# Nanobody design against a Chloroflexota DNA methyltransferase

The starting design is a 124-residue nanobody (VHH) that sits with its CDR2 and CDR3 loops against methylated-DNA--protein-cysteine methyltransferase from a Chloroflexota bacterium. All structures and binding effects here are predictions from modelled interfaces, not measurements.

Target sequence: MQYNYSIIETPIGSLSILADNKSLKMLKFSDSFQSFEKNLSMSKILRKKNIVLQNTEKQIQEYFRKERKIFDIPLDISLGTTFQQTVWKSLIDIEYGSLASYADIARNIKHPNAYRAVGNANNSNPISIIIPCHRVVGSNGNLSGYGGGIDKKKFLIDLEGQHD

Starting binder: QVQLQESGGGLVQAGGSLRLSCAASEHTLDPIAVGWFRQAPGKEREFVAAIRLNLGITYYADSVKGRFTISRDNAKRTQYLQMSSLKPEDTAVYYCAAKRTLRSPRKEEHYDYWGQGTQVTVSS

A model of the two together, with the target as the first chain:
């Protein structure tokens, strides 16, 4: 399996993006990328943009310019466990400019007592921004864990509130 | 039943300032976000400003950005709308609102509790 890799510059840091010729596999702030490289060690990685990476870069840039609210990029999250994939799919249903609690997500996936496990899955999200883990907060609106830091999470929430 | 009550409305000259206040009838309301909406005669009610209480993130309609400031005194459980550089087109009934959901604060259908409204009239 061949993967292509590139970097997108954003107002809040560099994003590392990884795709095969069909789907996006990873989008992470570059300072948090190392945890996913283990799963890709069996594959060739080329520093070259394919069509998936080109479309991803375009849509991410539109998002930061407040021109895009919804992404249209094929995603592959199959490296996640069944539980992780269930959580990540439910995150996509959180509207731009809205938030949800970990308890809300746990209820939505029909595991209402699993809010701590939902938090763990949320923090393991392989495709930041597009799978909107930044939209998940505590029931009182408090922030907790985010890849790349809480300041990036607050920035994304604020960005979406300004454009909504 | 929890009710919100606005105060501070009135008549003001264009370019002037006015401060609206909003308090709950009971101090047991514990909202996640609070906001202000307005309705001019013959128009639909529109979003003005909101604040998420724990995050401190503020939201403003484009038409009021830079002129209006929303704030919350959590100890008094009172929200304020400081209005400056007022224009005749700001004339409306202003409603305060509160919500206990995390959904977007810009949309009126997301708010659970509403005040009766206070008239603001800006003369030219």
């Amino acid at each position: 399996m061949q993967y292509n890799y590139s970097i997108i510059e954003t107002p809040i840091g560099s994003l590392s993006i990884l795709a095969d010729n069909k789907s996006l596999k990873m989008l992470k702030f570059s300072d948090s990328f190392q945890s996913f490289e283990k799963n890709l060690s069996m594959s060739k990685i080329l520093r070259k943009k394919n069509i998936v990476l080109q479309n991803t870069e375009k849509q991410i840039q539109e998002y930061f310019r407040k021109e895009r609210k919804i992404f249209d990029i094929p995603l592959d999250i199959s490296l996640g466990t069944t539980f992780q994939q269930t959580v990540w799919k439910s995150l996509i249903d959180i509207e731009y400019g809205s938030l949800a609690s970990y308890a809300d997500i746990a209820r939505n996936i029909k595991h209402p007592n699993a809010y701590r496990a939902v938090g763990n899955a949320n923090n393991s999200n392989p495709i930041s921004i597009i799978i909107p883990c930044h939209r998940v907060v505590g029931s009182n609106g408090n922030l907790s864990g985010y890849g790349g830091g809480i300041d990036k999470k607050k920035f994304l929430i604020d960005l979406e509130g300004q454009h909504d | 039943q929890v009710q919100l009550q606005e105060s501070g409305g009135g008549l003001v000259q264009a370019g002037g300032s006015l401060r609206l206040s909003c308090a709950a009838s009971e101090h047991t309301l514990d909202p996640i976000a609070v906001g202000w909406f307005r309705q001019a005669p013959g128009k639909e009610r529109e979003f003005v400003a909101a604040i998420r209480l724990n995050l401190g993130i503020t939201y403003y309609a484009d038409s009021v950005k830079g002129r209006f400031t929303i704030s919350r005194d959590n100890a008094k459980r009172t929200q304020y709308l400081q209005m400056s550089s007022l224009k005749p087109e700001d004339t409306a009934v202003y409603y305060c609102a509160a919500k206990r959901t995390l959904r977007s604060p810009r949309k009126e259908e997301h708010y659970d509790y509403w005040g009766q409204g206070t008239q603001v009239t800006v003369s030219s």

Numbering runs sequentially along each chain and follows no antibody scheme. In CDR2, binder R52 lies against target L99, while N54, L55, I57 and Y59 reach the target's loop around N140 and L143 and its helix from K154 to G161. In CDR3, L102, R103 and S104 run along the target's E95 to S101 loop, and R106 meets its C-terminal end at D164.

Each variant is built on, and compared with, the best design so far, called the incumbent.

## 1. P105->Y

Versus the incumbent, P105->Y is predicted to bind far worse. Binder P105, in CDR3, only grazes target G97, yet the tyrosine variant cannot be placed reliably on the target. So light a contact does not explain the loss. Proline restricts the backbone, so it may be holding the loop in shape.

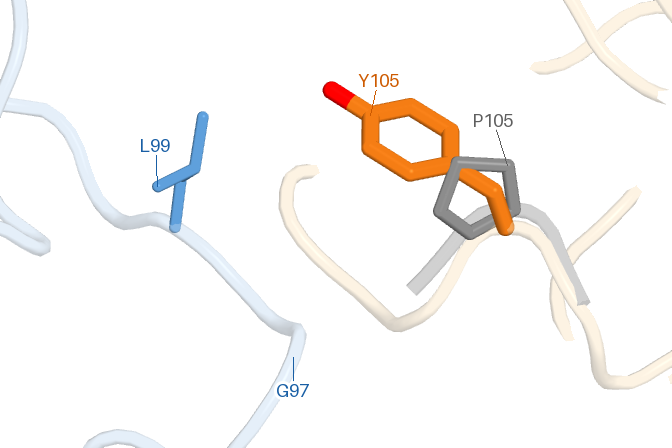
P105->Y laid onto the earlier design's pose near target G97 and L99, with the old side chain gray, the new one orange and target residues blue. Dashes in these pictures mark polar contacts in a single prediction; a bond that most other predictions lack is treated as absent in the text.

## 2. S104->Y

Introducing S104->Y lowers the binder's predicted affinity. Binder S104 hydrogen-bonds to target D164 and, through its backbone, to target S98. With tyrosine, no dependable pose emerges. A rigid aromatic ring may fit poorly in this polar spot.

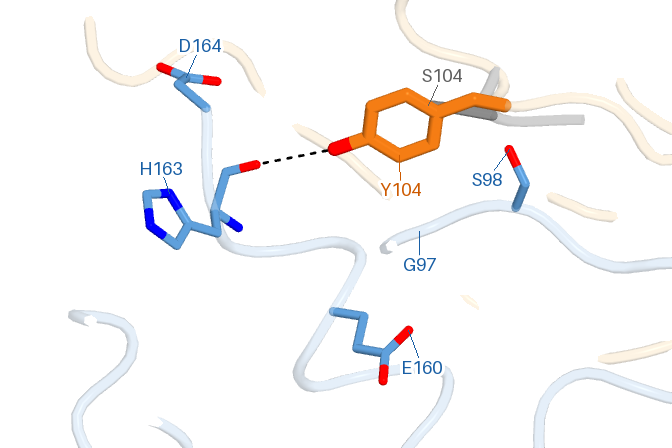
S104->Y with target G97, S98, H163 and D164.

## 3. L55->I/R106->D

The L55->I/R106->D variant is expected to bind far less tightly than the incumbent. Binder L55 rests on target L143, and R106 lies against target D164 while hydrogen-bonding to the backbone of target G161. The variant's placement is uncertain. Aspartate would bring negative charge beside D164, and isoleucine branches closer to the backbone than leucine, so either could be responsible.

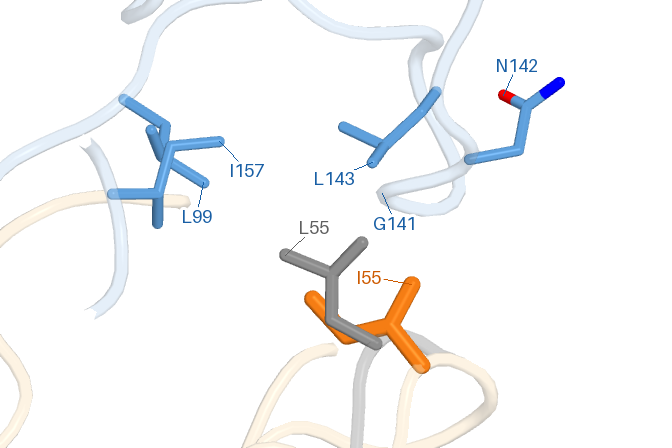
L55->I laid onto the earlier design's pose near target L99, L143 and I157.

## 4. S104->R

The binder with S104->R is a predicted hit comparable to the incumbent. In place of serine's hydrogen bonds, arginine forms salt bridges with target E95 and D164 and lies along G97 and S98. A long, flexible, positive side chain thus fits here, though its exposed salt bridges may only repay the bonds given up. S104 stays.

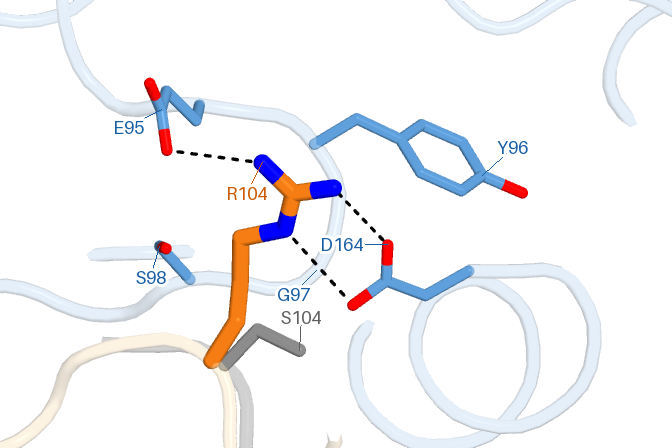
S104->R with target E95, G97, S98 and D164.

## 5. N54->T/L55->F

Compared with the incumbent, N54->T/L55->F binds worse in the prediction. Binder N54 hydrogen-bonds to the backbone of target N140, and L55 contacts target L143 and K154. The variant finds no convincing pose. Branched threonine could strain the CDR2 loop, or phenylalanine could crowd L143, and the two effects cannot be separated.

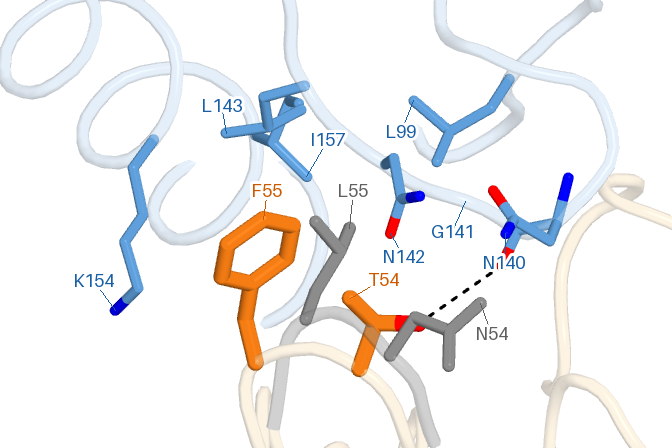
N54->T/L55->F with target N140, G141, L143 and K154.

## 6. N54->A/R103->K

Introducing N54->A/R103->K raises the predicted affinity. Binder A54 gives up the hydrogen bond to target N140 and settles against G141 and N142. Binder K103 lacks arginine's salt bridge with target E95 and only brushes S98 and L99.

Elsewhere, binder I32 now touches target N140 and R106 gains a salt bridge with target D164, although binder D62 also comes near that like charge. A small residue at 54 may let the loop sit closer, but neither mutation is tested alone. Both carry forward in the new incumbent.

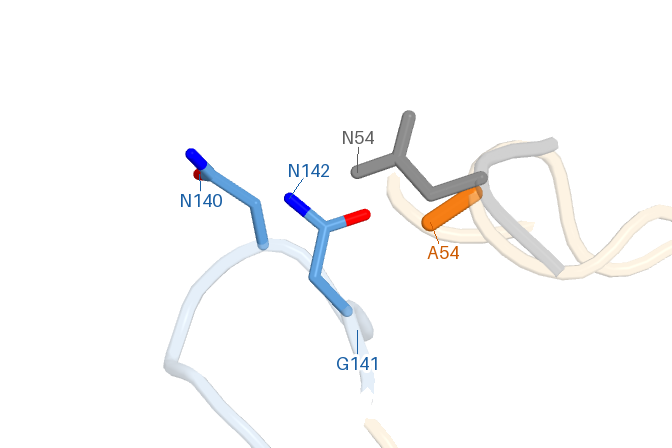
N54->A with target N140, G141 and N142.

## 7. L102->S

The L102->S variant is modelled as binding far less tightly than the incumbent. Binder L102 nestles among target L99, A100, S101 and V137, and its backbone hydrogen-bonds to that of L99. With serine there is no reliable pose. The small polar side chain probably leaves this largely nonpolar patch uncovered.

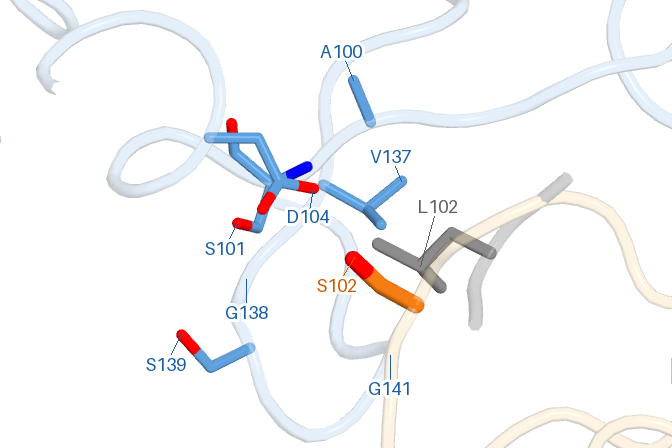
L102->S with target A100, S101, V137 and G138.

## 8. I32->W/K103->P

The binder with I32->W/K103->P is a far weaker predicted hit. In the incumbent, CDR1 residue I32 leans on target N140 and K103 makes only glancing contact. The variant cannot be positioned with confidence. Tryptophan may be too bulky beside N140, or proline may distort the backbone next to binder L102.

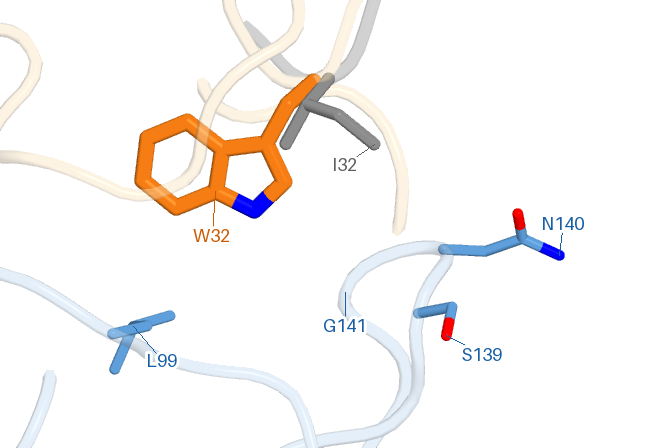
I32->W laid onto the earlier design's pose near target S139, N140 and G141.

## 9. L102->H/R106->E

Against the incumbent, L102->H/R106->E is computed to bind far worse. No trustworthy pose replaces the contacts of binder L102 around target V137 or the salt bridge from R106 to target D164. Histidine puts a polar ring into a nonpolar patch, and glutamate would face a like charge. Either is a plausible cause.

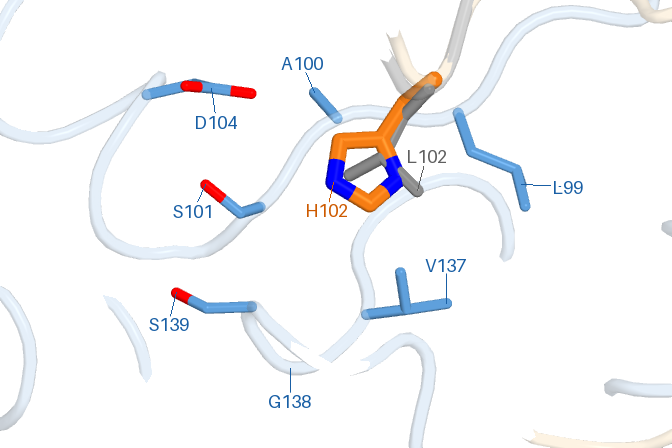
L102->H with target L99, A100, S101 and V137.

## 10. L55->M/K103->R

Introducing L55->M/K103->R reduces the predicted affinity. Binder M55 touches target L143 as leucine does, and R103 restores the salt bridge with target E95, but binder I57 loses contact with target K154. The restored bridge is not enough to make this pair favorable. Methionine may seat CDR2 differently on the helix, though its effect is not isolated.

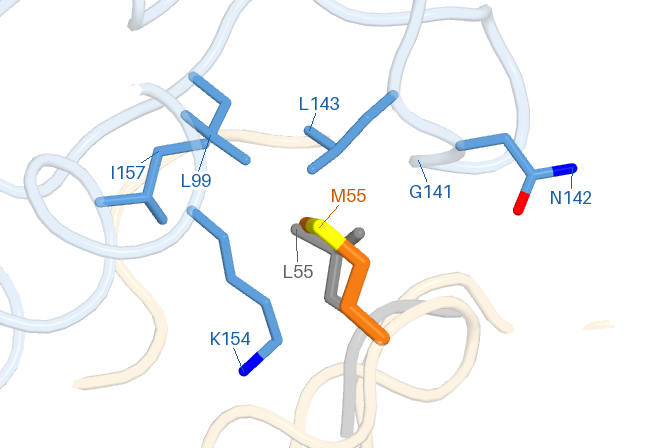
L55->M with target L143, K154 and I157.

## 11. I57->L

On its own, I57->L is predicted to bind far more tightly than the incumbent. Binder L57 touches the same target residues as isoleucine: K154, I157 and D158. Contacts alone therefore do not explain the size of the gain. Leucine branches one carbon farther out and may fit the helix surface more snugly.

Elsewhere, binder S104 regains its hydrogen bond to target D164, and binder D62 moves away from that acid. R106 loses its salt bridge with D164 but hydrogen-bonds to the backbone of target Q162. This variant becomes the incumbent.

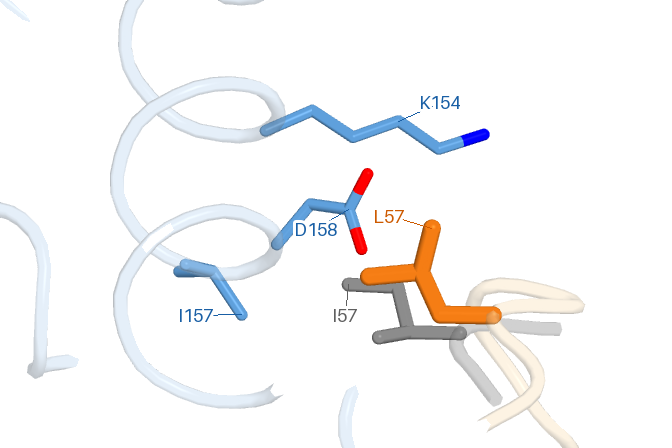
I57->L with target K154, I157 and D158.

## 12. R52->W

The binder with R52->W is predicted to be about as strong a hit as the incumbent. Tryptophan keeps arginine's contact with target L99 but drops the hydrogen bond to the backbone of target G97. That bond appears dispensable, perhaps because a broad ring against L99 compensates. R52 is retained.

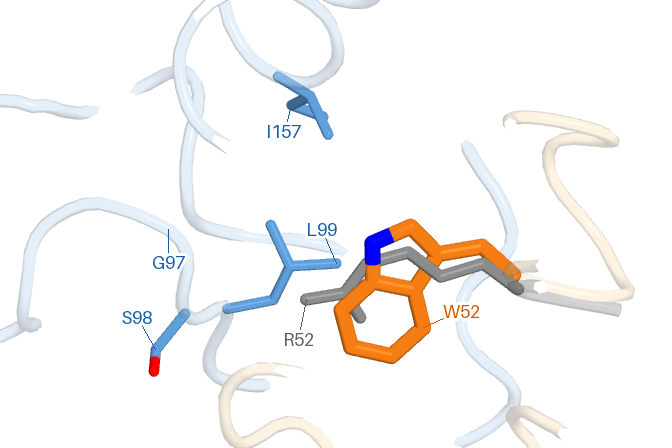
R52->W with target G97, S98 and L99.

## 13. S104->N/H110->Y

Versus the incumbent, S104->N/H110->Y is expected to bind better. Binder N104 keeps the backbone hydrogen bond to target S98 and trades serine's bond to D164 for contact with G97. Binder H110 has no consistent target contact, whereas the longer Y110 reaches target E95 with a hydrogen bond.

Binder R106 also picks up contact with target H163 and a hydrogen bond to its backbone, while D62 is again near target D164. The added polar contacts could account for the gain, but neither mutation can be credited separately. Both enter the incumbent.

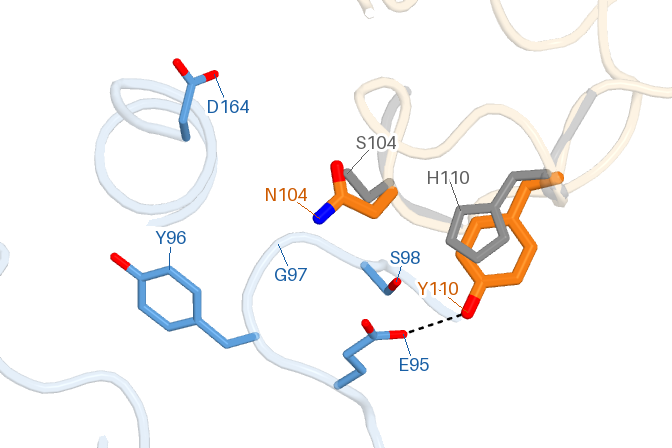
S104->N/H110->Y with target E95, G97, S98 and D164.

## 14. R106->L

Introducing R106->L sharply lowers the predicted affinity. In the incumbent, binder R106 hydrogen-bonds to the backbones of target G161 and H163 and forms a salt bridge with D164. Leucine keeps only a contact with H163, and moving binder D62 away from D164 does not make up the loss. The target's acidic C-terminal end appears to need a positive hydrogen-bond donor, consistent with the earlier variants carrying aspartate or glutamate here.

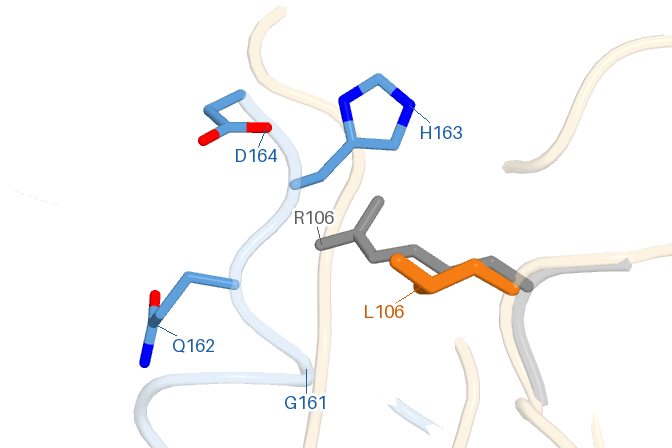
R106->L with target G161, Q162, H163 and D164.

## 15. R52->Y/L55->M

The R52->Y/L55->M variant is modelled as binding far less tightly than the incumbent. Binder Y52 stays on target L99 but loses the hydrogen bond to G97. Binder M55 touches only target G141, giving up leucine's contacts with L143 and I157 and the backbone hydrogen bond to K154. Since tryptophan at 52 loses the G97 bond at no evident cost, methionine is the likelier cause, though tyrosine may contribute.

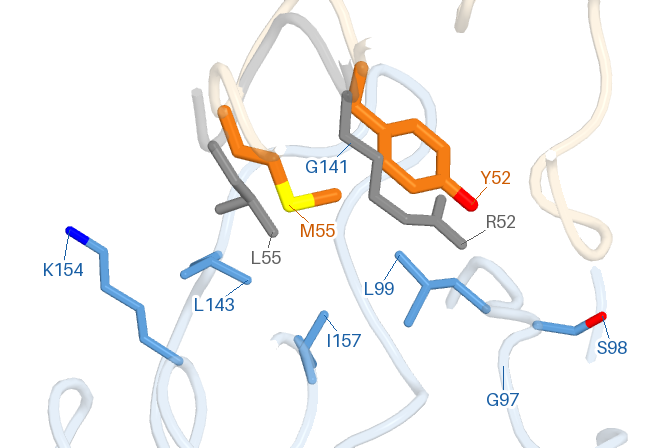
R52->Y/L55->M with target G97, L99, G141, L143 and I157.

## 16. L57->V/N104->Y

The binder with L57->V/N104->Y is a much weaker predicted hit. Binder L57 covers target K154, I157 and D158, and N104 lies along target G97 and S98, but the variant has no well-supported pose. Valine is shorter than leucine and branches early, like isoleucine, so it may fit the helix poorly. Tyrosine at 104 is also unfavorable alone in variant 2, so both may contribute.

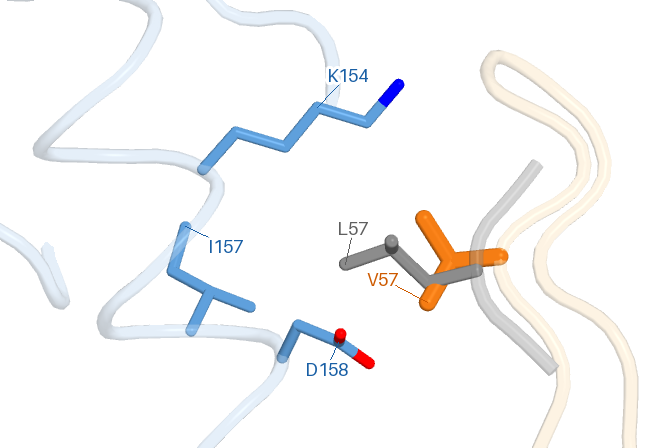
L57->V laid onto the earlier design's pose near target K154, I157 and D158.

## 17. L57->W/N104->S

Relative to the incumbent, L57->W/N104->S is predicted to bind far worse. Binder W57 keeps target K154 and I157 but shifts from D158 to L143. Neighboring binder L55 loses its contact with I157 and its backbone hydrogen bond to K154. Binder S104 recovers its bond to target D164, and D62 moves away from that residue. Serine is accommodated in earlier incumbents, so the likelier problem is tryptophan crowding L55, although the pair does not prove it.

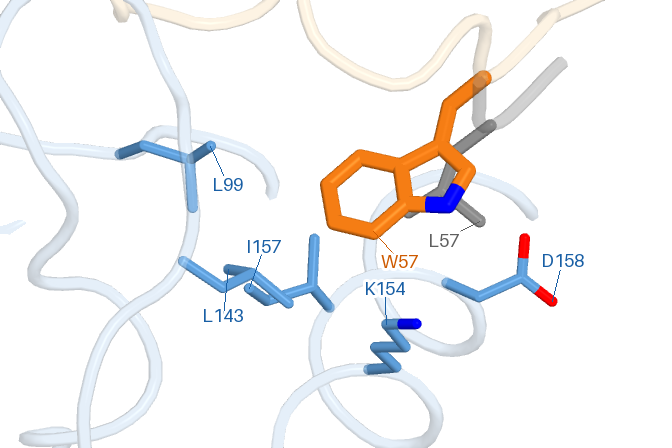
L57->W with target L143, K154, I157 and D158.

## The final design

The best design overall is variant 13, which carries N54->A/I57->L/R103->K/S104->N/H110->Y. It is predicted to bind far better than the start, and its interface is modelled with confidence.

Final binder: QVQLQESGGGLVQAGGSLRLSCAASEHTLDPIAVGWFRQAPGKEREFVAAIRLALGLTYYADSVKGRFTISRDNAKRTQYLQMSSLKPEDTAVYYCAAKRTLKNPRKEEYYDYWGQGTQVTVSS

Alongside the contacts described above, binder K107 forms a salt bridge with target E95, Y59 rests on target G161, and framework residue K65 hydrogen-bonds to the backbone of target Q162. Binder D62 remains close to the like charge of target D164.

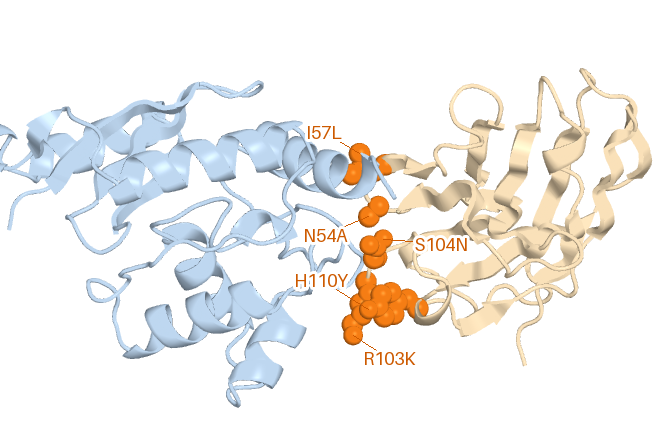
The whole final complex, with the target pale blue, the binder pale orange and side chains that differ from the start shown as orange spheres.

## What this target wants from a binder

The predictions favor leucine at three nonpolar contacts: binder 102 against target L99, A100 and V137, binder 57 on the helix at K154, I157 and D158, and binder 55 against L143 and I157. Shape appears to matter as much as hydrophobicity, since even isoleucine at 57 falls far behind. Every variant that replaces L55 also fares worse, though always with a second mutation present.

At the acidic edge, they favor arginine at binder 106 to engage target D164 and the nearby backbone. Asparagine at 104 with tyrosine at 110 suits the target's E95 to S98 stretch, and alanine at 54 is favored together with lysine at 103. Position 52 accepts arginine or tryptophan against target L99. An extra salt bridge to target E95 does not by itself ensure a gain.

The predictions argue against polar residues at binder 102, leucine or acidic residues at 106, tyrosine at 104 or in place of P105, and valine or tryptophan at 57. The evidence is firmest where a mutation is tested alone: serine at 102, tyrosine at 104 or 105, and leucine at 106.